# Side-chain swaps in a minibinder against a Bacillales RNA polymerase

The target was an RNA polymerase protein from Bacillales, possibly a single domain of it. Its site was mostly helical, combining aromatic and aliphatic surfaces with charged and polar side chains.

Target sequence: MNQLEDERFRYLINEHNDYLLQLSYLYVKDWNTAEDIVQEVFIKYWVKSEQFQGQSSLRTYLTRMTINRSKDYLKSWRYRAQTLTNVFTDSNRTKNQLILQDEQLIVAEAVLSLPIKFREVIILYYFNELTIQNISNILVTSESTIKYRLKKAKERLKDILSTQQWEVLLNE

Starting binder, 78 residues: GLKEELEREEAEYRRQLEVVIRAIRAVQEALRRNGYDNKELNAILSALKQTLRNIFSGYIDASFVYIVYLIANGDDGV

Computed backbone of the complex, before any changes:
């Protein structure tokens, strides 16, 4: 690989790496896994770089790859084993024992209990502030299905978060 | 009330993120000017990126609480 190609590749990583890491972390909630996913995405891009033109197309392409790989990880056998260990016991447990408020723990558990297909629409719609149309294009899923999943995700969150507990806090 | 407290917590994390992001950009510019192999600047950058990850984790947790609060109250604008 010549010096010009090396410099171009380094520039592309510097421009996209942090945003892709944050995106993957929203899905997998583990920085080490997010790093592995993003590294894999950049390697795939590098192998296929001659097939790709245009900056706006590149960001969409990398975003879709990162989301798809993160979802594959979440569905894998390794994620199921790691989730039972990391979400409730790891470095977050130490911080949670010292400073975590009860509300944050209850909400985190509720969101993490959502099936992947419901959880991701909450992430993309509320965190990444994407329109239903944008999410439909990224996930290759109809707008009506995205709307339905968003509605069901909100209903599940309300059901899981006891109205007794939230009504007391919300009505004061 | 609770809504305002949740907004304040989310905003504080956002402010901390902005400070760290600016620091990262300044160090990245210093690396561009002084050489990407500068050991001291790379160590600072690594420490700042770790700080960014820690703050981002807290920001996400705080934002989920706020978003779920809005959903529970029908105040999510949807």

All structures and binding outcomes here were predicted by a computer model, and none was measured.

## Design 1: Arg25Gln and Asp61Thr

Arg25, in the binder's first helix, had no steady partner, while Asp61, in the second, formed a salt bridge with target Lys29. With both swapped, predicted affinity rose sharply over the start.

The binder shifted: Gln25 hydrogen-bonded to the backbone of target Asn14, and Thr61 settled against target Gln104, Leu105 and Ala108. Threonine may have suited this partly nonpolar patch better than a carboxylate, but neither swap was tested alone. Both entered the running best.

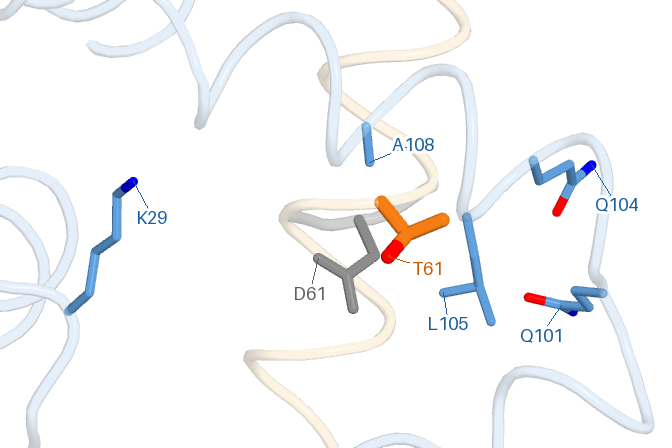
Asp61Thr near target Lys29, Gln104, Leu105 and Ala108, with the old side chain gray, the new one orange and target residues blue. Only one of the repeated predictions is pictured each time, with dashes for its possible hydrogen bonds; a bond that most other predictions lack is treated as absent in the text.

## Design 2: Arg32Gln

Arg32, in the first helix, lay against target Arg10 despite their shared positive charge. The swap was computed to be unfavorable and was dropped. Gln32 made no steady contact, so the lost packing may have outweighed any relief from repulsion.

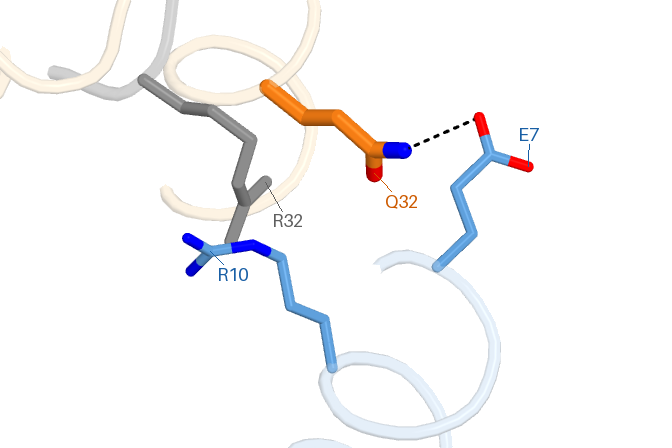
Arg32Gln beside target Glu7 and Arg10.

## Design 3: Leu52Pro and Ile60Thr

In the second helix, Leu52 grazed target Asp18, and Ile60 rested on target Leu26 and Phe127. This design was far less likely to bind, by the model, and was discarded.

No reliable bound arrangement emerged. Proline could have disrupted the helix and threonine could have weakened a hydrophobic contact, but their effects could not be separated.

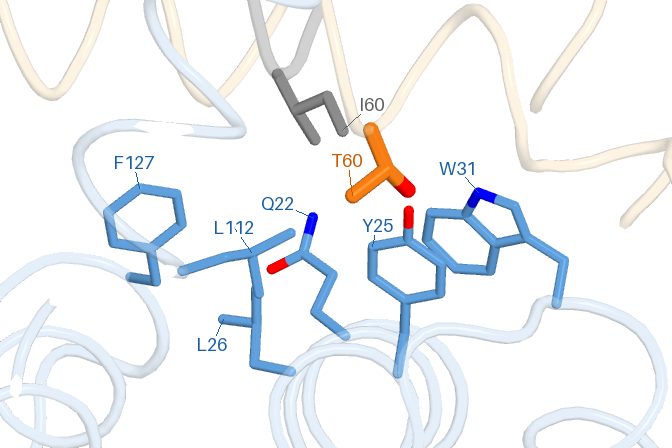
Ile60Thr among target Tyr25, Leu26, Trp31 and Phe127.

## Design 4: Ala72Asp

Ala72, late in the second helix, touched target Trp166. Predicted affinity fell, and alanine stayed. Asp72 reached target Leu170 as well as Trp166, but placing a charge among nonpolar groups probably cost more than the contact returned.

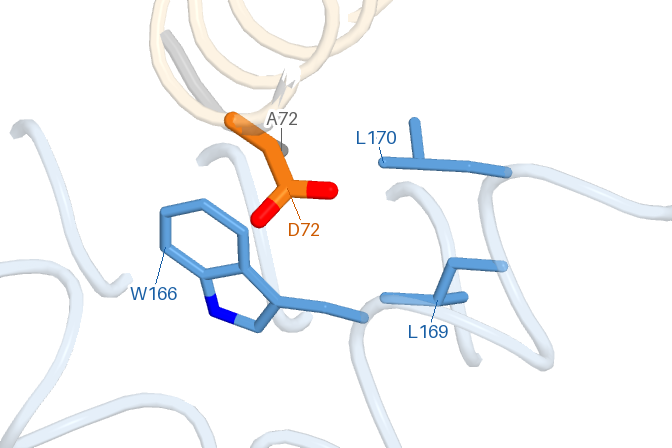
Ala72Asp near target Trp166, Leu169 and Leu170.

## Design 5: Leu2Ser

Leu2, at the start of the first helix, brushed target Val168, Leu169 and Glu172. The modelled interaction got weaker, so the swap was rejected. Ser2 kept only a faint contact with target Glu172, suggesting that leucine's light hydrophobic contacts mattered, although contacts elsewhere also changed.

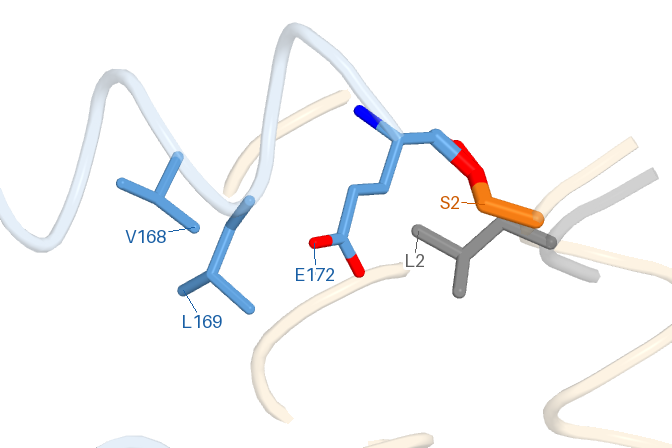
Leu2Ser beside target Val168, Leu169 and Glu172.

## Design 6: Phe64Ile

Phe64, in the second helix, occupied a hydrophobic pocket formed by target Leu26, Ala108, Val111, Leu112 and Phe127. The predicted effect was negative, and phenylalanine was retained.

Ile64 no longer reached target Leu26, and binder Phe56 traded several of its partners. The shorter, branched side chain probably filled the pocket less well.

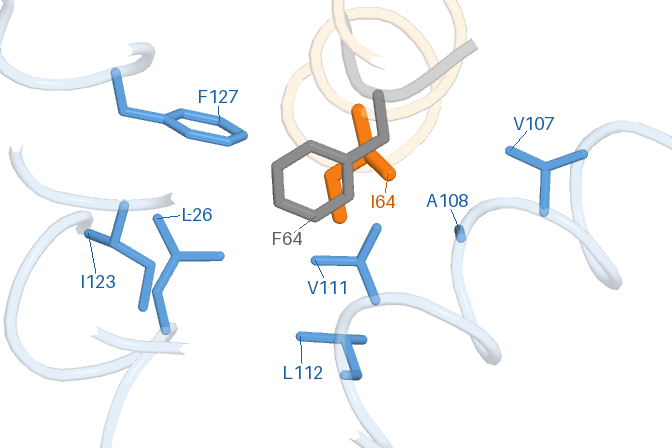
Phe64Ile among target Leu26, Ala108, Val111, Leu112 and Phe127.

## Design 7: Leu2Ala

Alanine replaced the leucine that skimmed target Val168, Leu169 and Glu172. By the model, binding became less likely, and Leu2 stayed. Like serine, Ala2 only grazed target Glu172. Since alanine is nonpolar and favors helices, lost reach was the likelier explanation for both results.

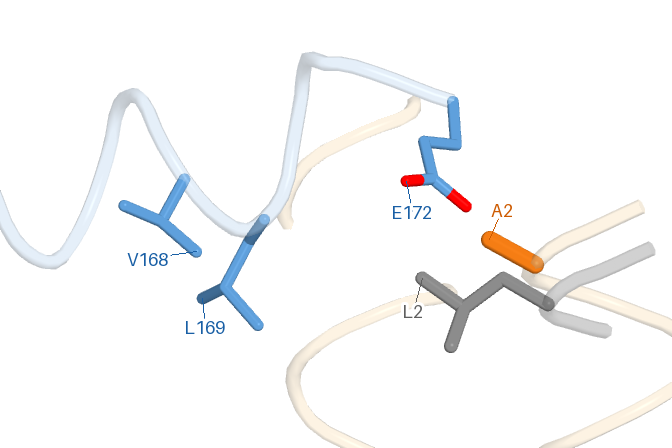
Leu2Ala beside target Val168, Leu169 and Glu172.

## Design 8: Glu9Gln and Phe64Trp

Glu9, in the first helix, lightly touched target Gln104, while Phe64 sat in its hydrophobic pocket. The pair was computed to be unfavorable and was set aside.

Gln9 had no steady partner. Trp64 kept target Val111 and Phe127 but exchanged its other neighbors for target Ile122 and Ile123, and the binder shifted. The larger ring may have fitted poorly, though Glu9Gln could have contributed.

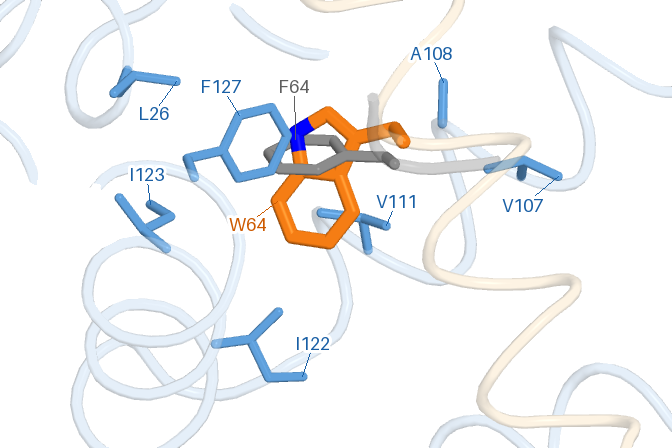
Phe64Trp among target Val111, Ile122, Ile123 and Phe127.

## Design 9: Phe56Ala

Phe56, in the second helix, spread across target Gln22, Tyr25, Leu26, Trp31 and Phe127. The modelled interaction got stronger, and Ala56 joined the running best.

Alanine touched only target Trp31, but binder Lys49 gained a salt bridge to target Glu35, and binder Arg53 a hydrogen bond to target Asn32. Removing the ring may have let this stretch of helix seat better. A side chain with many neighbors can still be in the way.

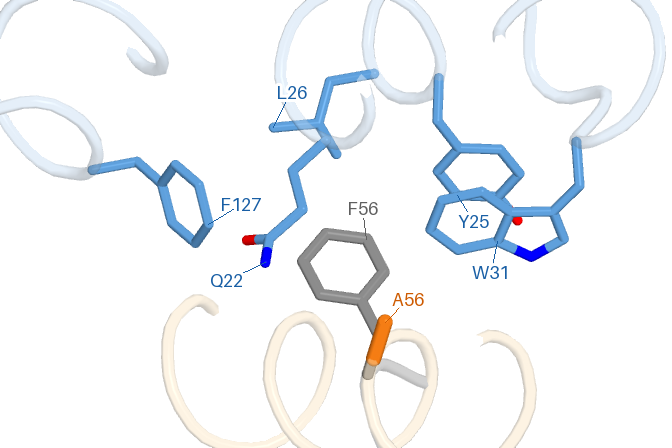
Phe56Ala near target Gln22, Tyr25, Leu26, Trp31 and Phe127.

## Design 10: Leu52Tyr

Leu52, a helical turn from binder Ala56, made only marginal contact with target Asp18. Predicted affinity rose, and the swap was carried forward.

Tyr52 hydrogen-bonded to target Asp18 and Gln22 and lay against target Asp18 and Leu21. A ring tipped with a hydroxyl plausibly suited this mixed surface. Binder Glu9 also gained a hydrogen bond to target Gln104, and binder Arg14 a salt bridge to target Asp18.

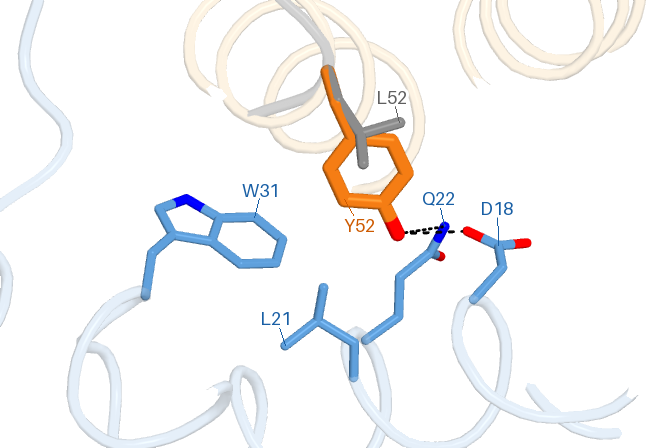
Leu52Tyr beside target Asp18, Leu21 and Gln22.

## Design 11: Asn73His

Asn73, near the end of the second helix, hydrogen-bonded to the backbone of target Leu169. The predicted effect was about neutral, so asparagine remained. His73 and binder Ala72 both met target Leu170, perhaps offsetting the lost bond.

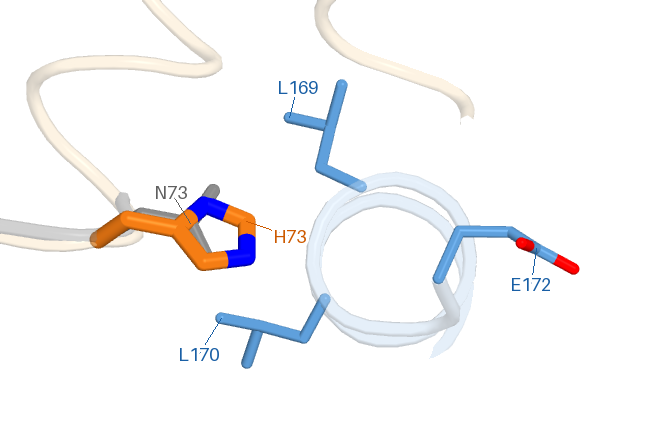
Asn73His near target Leu169, Leu170 and Glu172.

## Design 12: Arg14Met

Arg14, in the first helix, held the salt bridge to target Asp18. Predicted affinity hardly moved, and the running best stood. Met14 had no steady partner, suggesting that the bridge added little, as is common for ion pairs exposed to water.

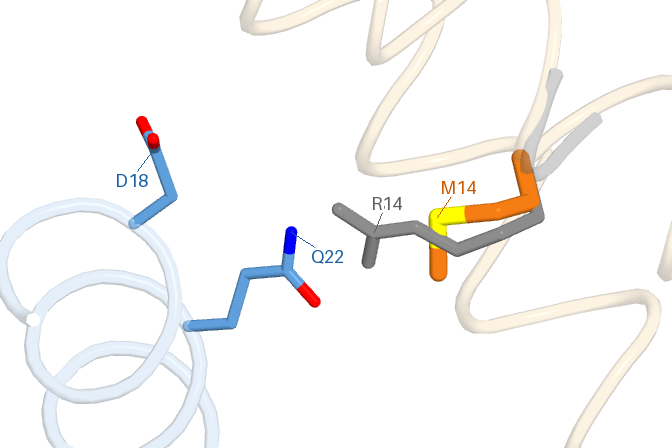
Arg14Met near target Asp18 and Gln22.

## Design 13: Ser57Ile and Ile71Leu

In the second helix, Ser57 hydrogen-bonded to target Trp31, and Ile71 leaned on target Tyr126 and Lys154. The modelled interaction stayed about as strong, and neither swap was kept.

Ile57 contacted target Tyr25 and Trp31. Leu71 kept the old partners and added a backbone hydrogen bond to target Lys154, but binder Asp76 lost its hold on target Tyr126. Gains and losses may have cancelled.

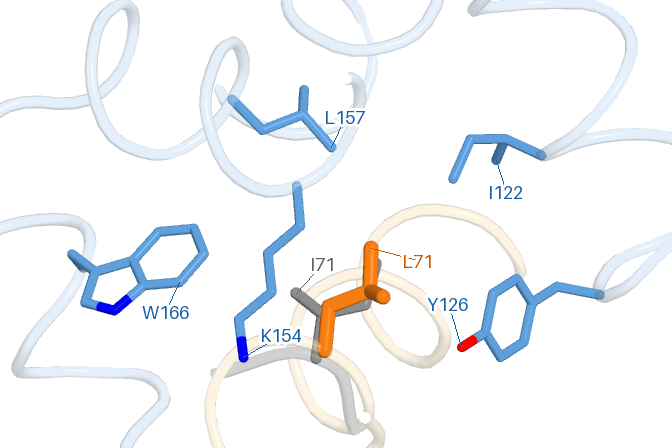
Ile71Leu among target Tyr126, Lys154 and Trp166.

## Design 14: Leu2Met

Leu2 now rested against target Leu169 and Glu172. Binding was about as likely with methionine, by the model, and leucine stayed. Met2 lightly touched target Val168, Leu169, Asn171 and Glu172, so its length probably preserved what serine and alanine had lost.

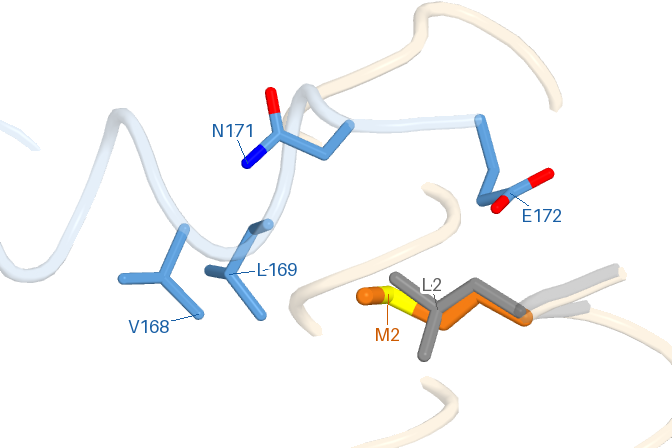
Leu2Met beside target Val168, Leu169, Asn171 and Glu172.

## Design 15: Arg32His

Arg32 still lay against target Arg10. The swap was computed to be roughly neutral and was not adopted. Unlike glutamine, His32 maintained that contact, which suggested that packing mattered more here than charge.

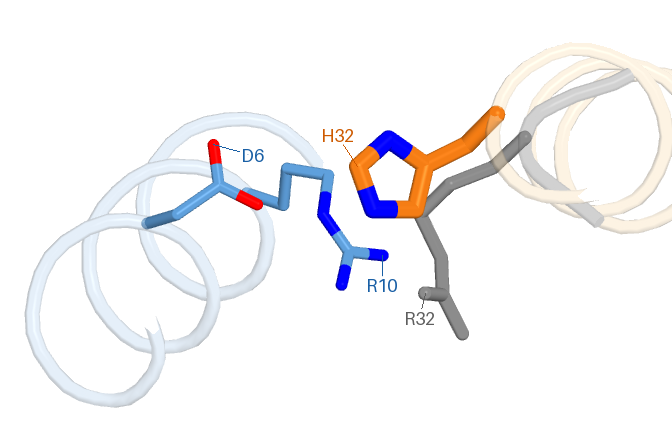
Arg32His beside target Asp6 and Arg10.

## Design 16: Phe64Tyr and Ala72Leu

Phe64 filled the pocket that included target Phe127, and Ala72 touched target Trp166. Together the swaps had a negative predicted effect, and both were dropped.

Tyr64 lost target Phe127, while Leu72 left target Trp166 for Lys158, Leu161 and Leu170. A hydroxyl in the nonpolar pocket, extra bulk at position 72, or both could have been responsible.

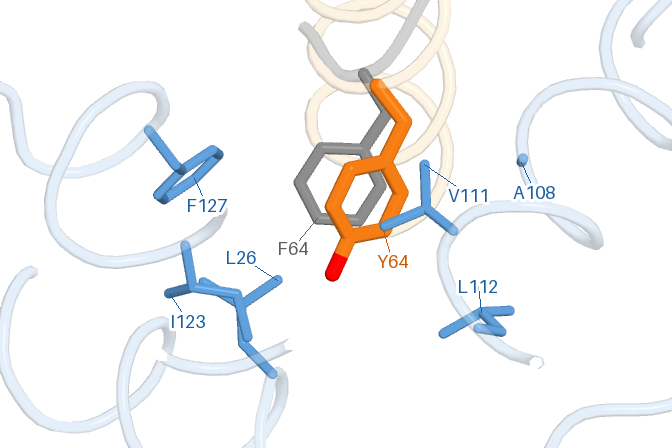
Phe64Tyr among target Leu26, Ala108, Val111, Leu112 and Phe127.

## The best design and what the predictions favored

Design 10 ranked best, carrying Arg25Gln, Leu52Tyr, Phe56Ala and Asp61Thr. Its interface was modelled with confidence, and its predicted affinity was far above that of the start.

Final sequence: GLKEELEREEAEYRRQLEVVIRAIQAVQEALRRNGYDNKELNAILSALKQTYRNIASGYITASFVYIVYLIANGDDGV

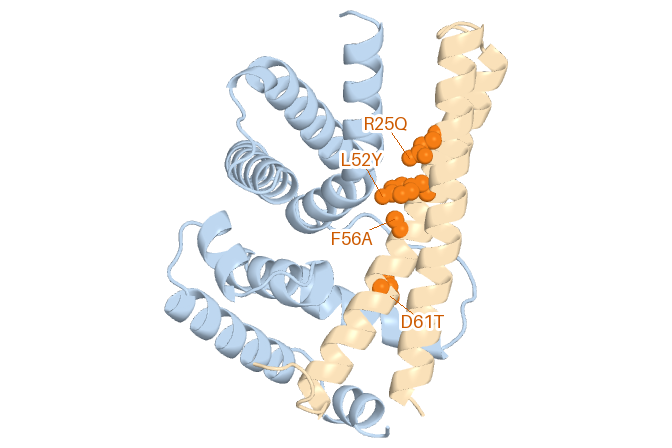
The whole final complex, with the target pale blue, the binder pale orange and side chains that differ from the start as orange spheres.

The binder's second helix carried most of the interface. The predictions favored phenylalanine at 64 in the pocket around target Val111 and Phe127, flanked by nonpolar binder residues Ile60, Val65, Ile67 and Val68. They also favored tyrosine at 52 to reach target Asp18 and Gln22, a small residue at 56, and Gln25 and Thr61 as a pair. At the edges, they preferred a long nonpolar side chain at 2 and a residue at 32 able to lie against target Arg10. Positions 14 and 73, and 57 with 71, tolerated the swaps tried.

The predictions argued against shortening Leu2, or placing glutamine at 32 or aspartate at 72. Every design that replaced Phe64 fared worse, though only isoleucine was tested alone. The combination they most disfavored was proline at 52 with threonine at 60.